Mutating a nanobody against a cystatin-A-like protein from Dysidea avara

The target was cystatin-A-like isoform X1 from the sponge Dysidea avara, and the sequence used may be one domain of it. The binding site combined part of a helix, several strands and neighbouring loops.

Target sequence: MSGMSATAYGAWSEPKPATAETQDIAEKVKKAALEILKQEVFIEYKAIEYQDQVVAGMNFKIKVQTTPMVMIRDVGYAGIIQLDVYRNLQFEFNLTDATNLAQQPL

Starting nanobody: QVQLVESGGGLVQAGGSLRLSCAASGITSSIIFMGWYRQAPGKERELVAGIIIGNGNTYYADSVKGRFTISRDNAKNTVYLQMNSLKPEDTAVYYCAALDRRRLLGGYWGQGTQVTVSS

Every structure and effect reported here was computed by a predictive model, and none was measured. Numbering runs sequentially along each chain, without an antibody scheme. Each step mutated the template, meaning the best design up to that point, and was compared with it.

In the starting model, the nanobody's CDR3 reached from target D52 to the helix at E21 and I25. CDR1 and CDR2 lay near target V54, A56 and Y9, while framework residues met target L89 and F91.

The first step, I32→K + R101→Y, made predicted binding far weaker. In CDR1, I32 had rested against target V54 and M58, and in CDR3, R101 had formed a salt bridge with target D52. The variant could not be placed reliably. Putting a charge against a nonpolar patch and removing an ion pair were both plausible costs, but this step could not separate them.

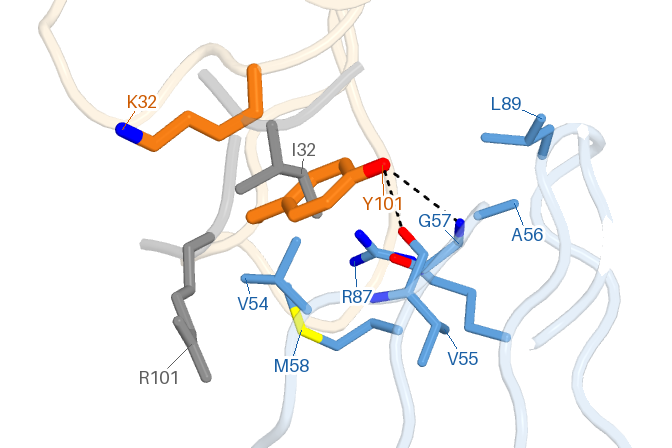
Binder mutations I32→K and R101→Y near target V54, M58 and R87, with old side chains gray, new ones orange and target residues blue. Dashes in these pictures mark polar contacts in a single prediction; a bond that most other predictions lack is treated as absent in the text.

With F33→A + G107→R, predicted affinity was far lower. F33 in CDR1 had covered target L89, and G107 in CDR3 had only grazed target F91. No trustworthy binding mode emerged. Alanine would leave the leucine less covered and arginine might crowd the phenylalanine, so either could have been responsible.

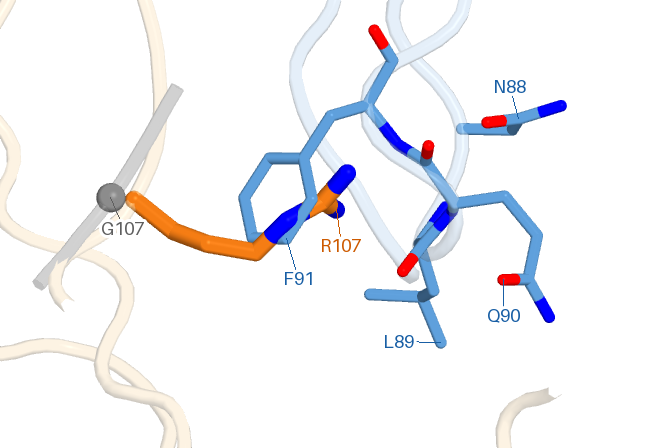
Binder mutation G107→R, laid onto the earlier pose, beside target L89, Q90 and F91.

The CDR3 pair L99→D + L105→V was predicted to bind far better and became the template. L99 had simply touched target F91, whereas the aspartate kept that contact and added a salt bridge to target R87. V105 retained the backbone hydrogen bond to target E21 and contact with I25 and F93, but no longer lay against E21 and D24. Backbone-mediated hydrogen bonds from binder R101 to target D52 and from binder R103 to target R87 were lost. The new charge pair was the likeliest source of the gain, although the mutations arrived together.

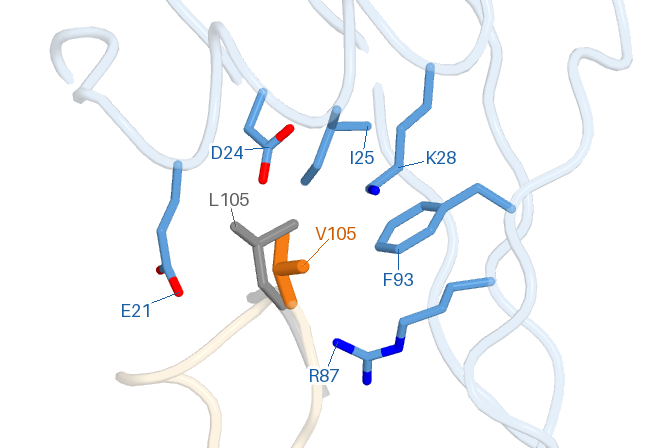
Binder mutation L105→V among target E21, D24, I25 and F93.

Predicted binding was far weaker after F33→L alone. The phenylalanine had sat firmly against target L89, which the leucine scarcely reached. The nanobody shifted, gaining a hydrogen bond from its Y59 to target Y9 but losing the contact between its L104 and target Y50. Hydrophobicity alone seemed insufficient here, and the broad ring probably helped seat the binder.

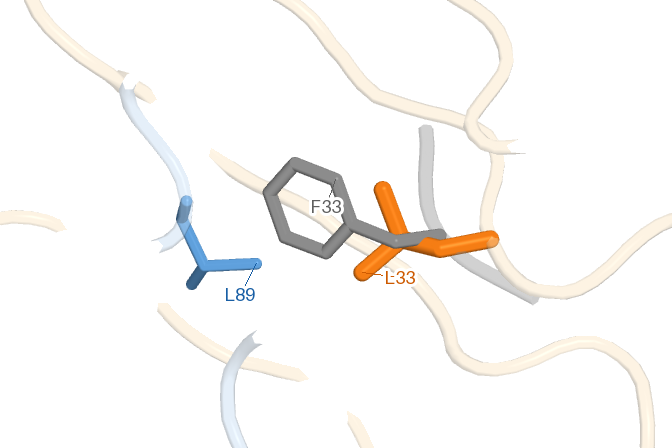
Binder mutation F33→L next to target L89.

Next, G107→P gave higher predicted affinity and was carried forward. Where glycine had hardly met target F91, the proline ring lay against it, and framework Y37 joined in. Binder R101 regained its hydrogen bond to the target D52 backbone, while V105 moved against target E21, losing its hydrogen bond there and its contact with I25. Proline likely supplied a compact nonpolar surface for the aromatic ring and may also have stiffened CDR3.

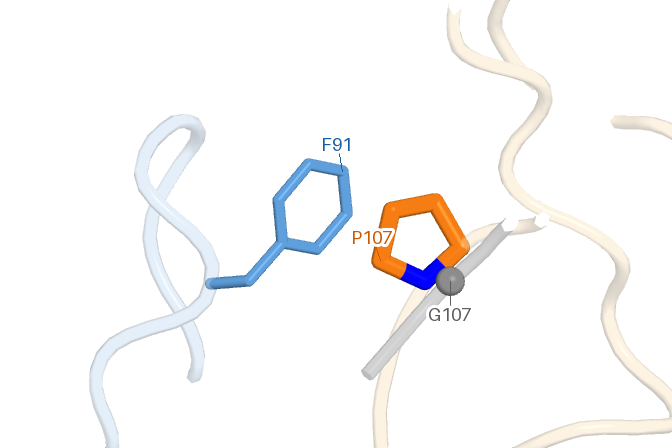
Binder mutation G107→P next to target F91.

T28→I left predicted binding about the same, and the template was kept. Neither side chain at this CDR1 position made lasting contact with the target, so the added hydrophobic surface apparently had no partner.

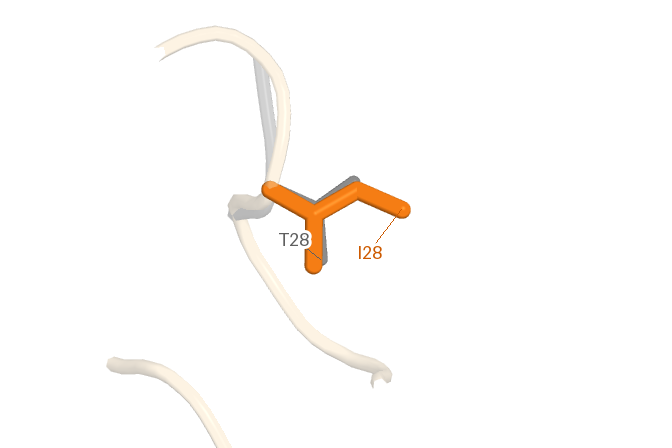
Binder mutation T28→I, with no target residue close enough to be drawn.

The D99→S variant was predicted to bind worse. Serine still touched target F91, but offered target R87 only a hydrogen bond in place of the salt bridge, and binder Y37 came away from F91. This single mutation supported the view that the negative charge at 99 mattered, and that a neutral polar group could not fully replace it.

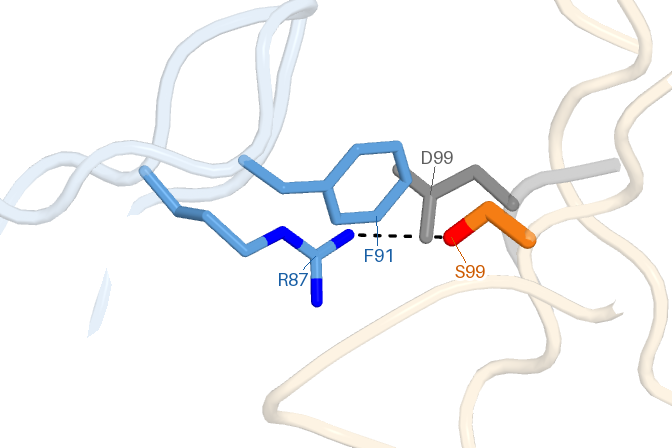
Binder mutation D99→S beside target R87 and F91.

F33→Y + Y59→F made no appreciable difference to predicted affinity and was not adopted. Y33 kept target L89 and also reached F91. In CDR2, F59 held the tyrosine's contacts with target A56 and L89 and added Y9. Both positions remained aromatic, which may explain the tolerance, but the extra contacts brought no evident benefit.

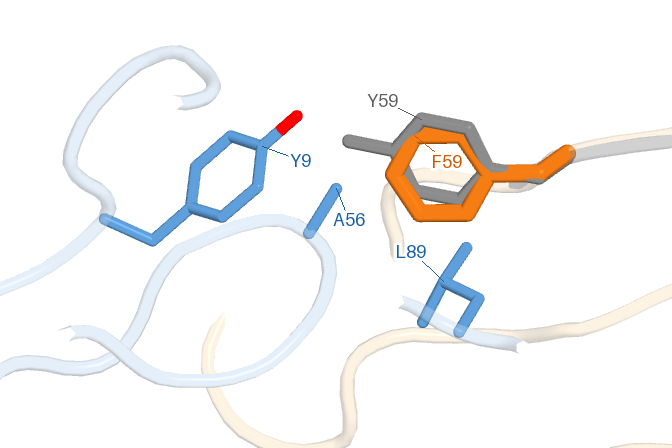
Binder mutation Y59→F near target Y9, A56 and L89.

Predicted binding was also essentially unchanged by G106→L, so the template stood. This CDR3 glycine had brushed target R87 and F91, and the leucine found no stable partner. Neighbouring V105 recovered its hydrogen bond to target E21 and its contacts with I25 and F93, without a net gain. The position seemed to have room for bulk but little use for it.

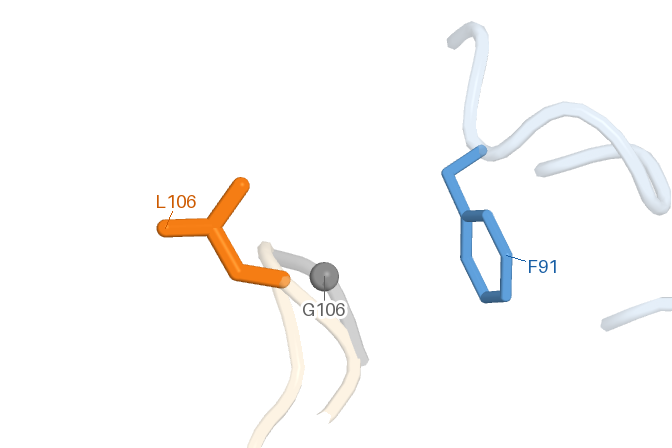
Binder mutation G106→L near target F91.

F33→Y + Y59→H was predicted to bind about as well as the template and was set aside. Y33 again spanned target L89 and F91, while histidine kept L89 but lost the tyrosine's contact with A56. That contact therefore looked dispensable, at least alongside Y33.

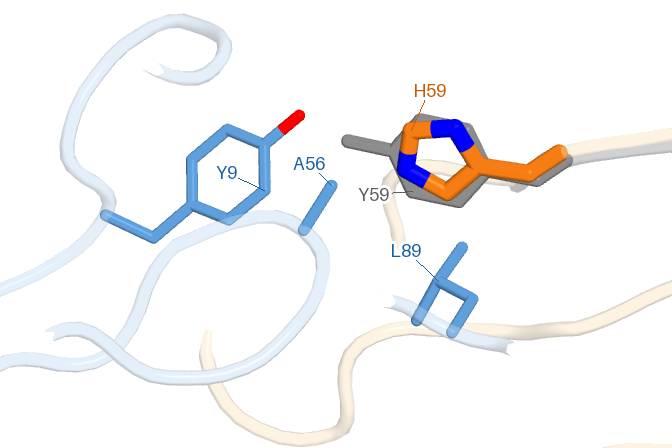
Binder mutation Y59→H near target Y9, A56 and L89.

In CDR1, I32→F + F33→V lowered predicted affinity sharply. The original pair had covered target V54, M58 and L89, and the variant had no dependable pose. Losing the ring at 33 fitted the earlier leucine result, although a bulkier residue at 32 could have contributed.

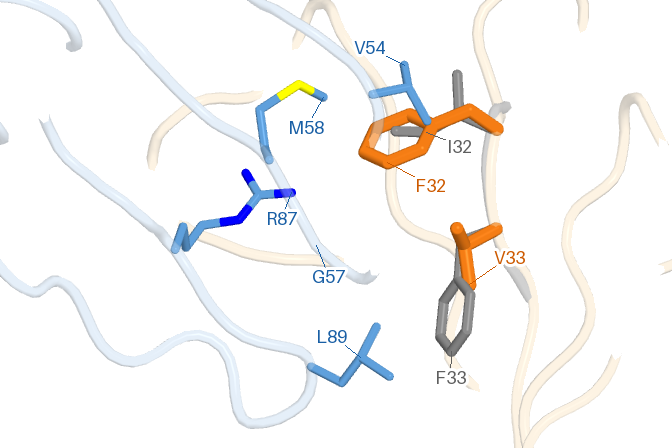
Binder mutations I32→F and F33→V, laid onto the earlier pose, near target V54, M58 and L89.

Much weaker predicted binding followed L104→A + P107→H. In CDR3, L104 had filled a pocket lined by target E21, I25, Y50 and F60, with backbone hydrogen bonds to E21 and R87, and P107 had lain against target F91. The model could not settle on a placement for the variant, leaving both the emptied pocket and the lost proline as suspects.

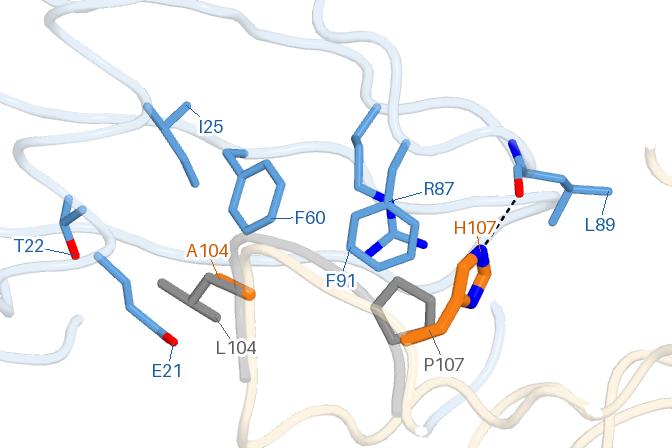
Binder mutations L104→A and P107→H near target E21, I25, F60 and F91.

For I52→P + L104→S, predicted affinity stayed about level, and the template was retained. Proline in CDR2 gave up the isoleucine's contact with target Y9, though binder N55 gained a hydrogen bond to that residue's backbone. S104 kept both backbone hydrogen bonds but, of the pocket residues, lay against only F60. The contacts did not explain why so much packing could be lost so cheaply. The result suggested that the backbone at 104 counted for more than the side chain, and shifted suspicion in the previous step toward H107.

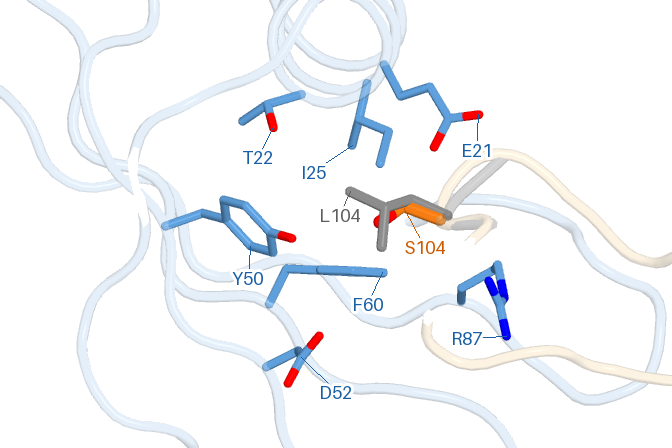
Binder mutation L104→S among target E21, I25, Y50, F60 and R87.

R103→K + L105 restored by V105→L gave stronger predicted binding, and this design became the template. Lysine, like arginine, only skimmed target E21 and R87. Valine had touched E21, whereas leucine also reached target D24 and re-formed the backbone hydrogen bond to E21. The visible changes pointed to the leucine, though neither mutation was tested alone. Its return also suggested that D99 had driven the earlier gain.

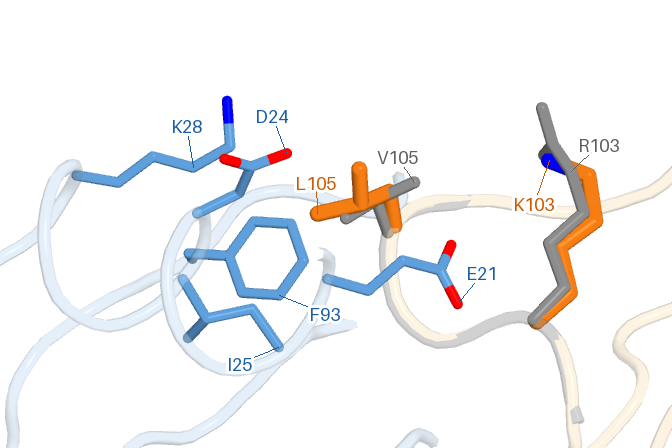
Binder mutations V105→L and R103→K near target E21, D24 and I25.

L105→K + P107→Y was predicted to bind worse. Lysine kept the leucine's contacts with target E21 and formed a salt bridge with D24, while tyrosine stayed against target F91 and hydrogen-bonded to the L89 backbone. However, binder Y37 and D99 both lost F91, and L104 lost its hydrogen bond to target R87. The large ring may have displaced its neighbours, outweighing the new polar contacts.

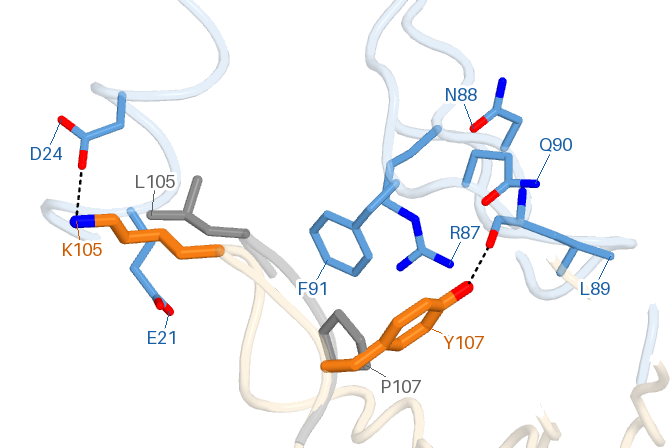
Binder mutations L105→K and P107→Y near target E21, D24, L89 and F91.

Predicted affinity was lower with L104→I + P107→F. Isoleucine kept target E21, I25 and F60 but lost Y50 and the hydrogen bond to R87, and binder L105 lost its hydrogen bond to E21. Phenylalanine touched target F91 as proline had, yet binder Y37 and D99 again came away from it. The repeated pattern implicated a large ring at 107, though branching at 104 may have added to the cost.

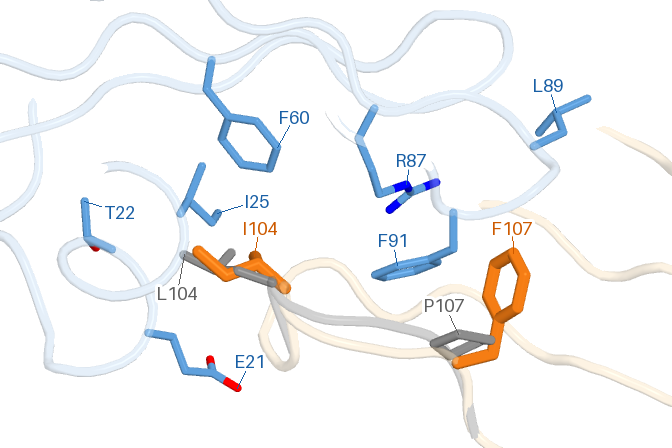
Binder mutations L104→I and P107→F near target E21, I25, F60, R87 and F91.

The best design overall carried L99→D + R103→K + G107→P, with leucine back at 105. It was predicted to bind far better than the starting nanobody, and its interface was modelled with confidence.

Final nanobody: QVQLVESGGGLVQAGGSLRLSCAASGITSSIIFMGWYRQAPGKERELVAGIIIGNGNTYYADSVKGRFTISRDNAKNTVYLQMNSLKPEDTAVYYCAADDRRKLLGPYWGQGTQVTVSS

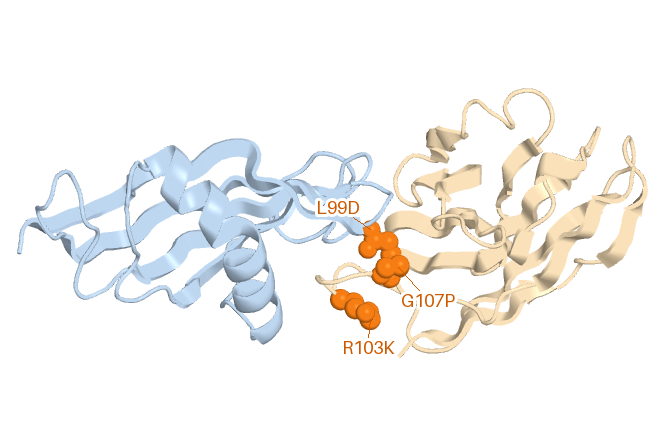
The final complex, with the target pale blue, the binder pale orange and side chains that differ from the start shown as orange spheres.

The predictions favored a binder that engaged target R87, L89 and F91 together. The clearest preferences were an aspartate at binder 99 facing R87, an aromatic ring at 33 over L89, and a compact proline at 107 sharing F91 with Y37, D99 and W109. Along the target helix, they favored backbone hydrogen bonds from binder 104 and 105, probably with leucine at 105, while 104 accepted serine in one pairing. I32 against target V54 and R101 paired with target D52 looked worth preserving, though neither was tested alone.

The predictions disfavored nonaromatic residues at 33, loss of the charge at 99, and large side chains at 107, the last seen only in paired mutations. Binder positions 28, 59 and 106 tolerated the changes tried without benefit. Extra contacts alone did not ensure higher predicted affinity, especially when the packing around target F91 was disturbed.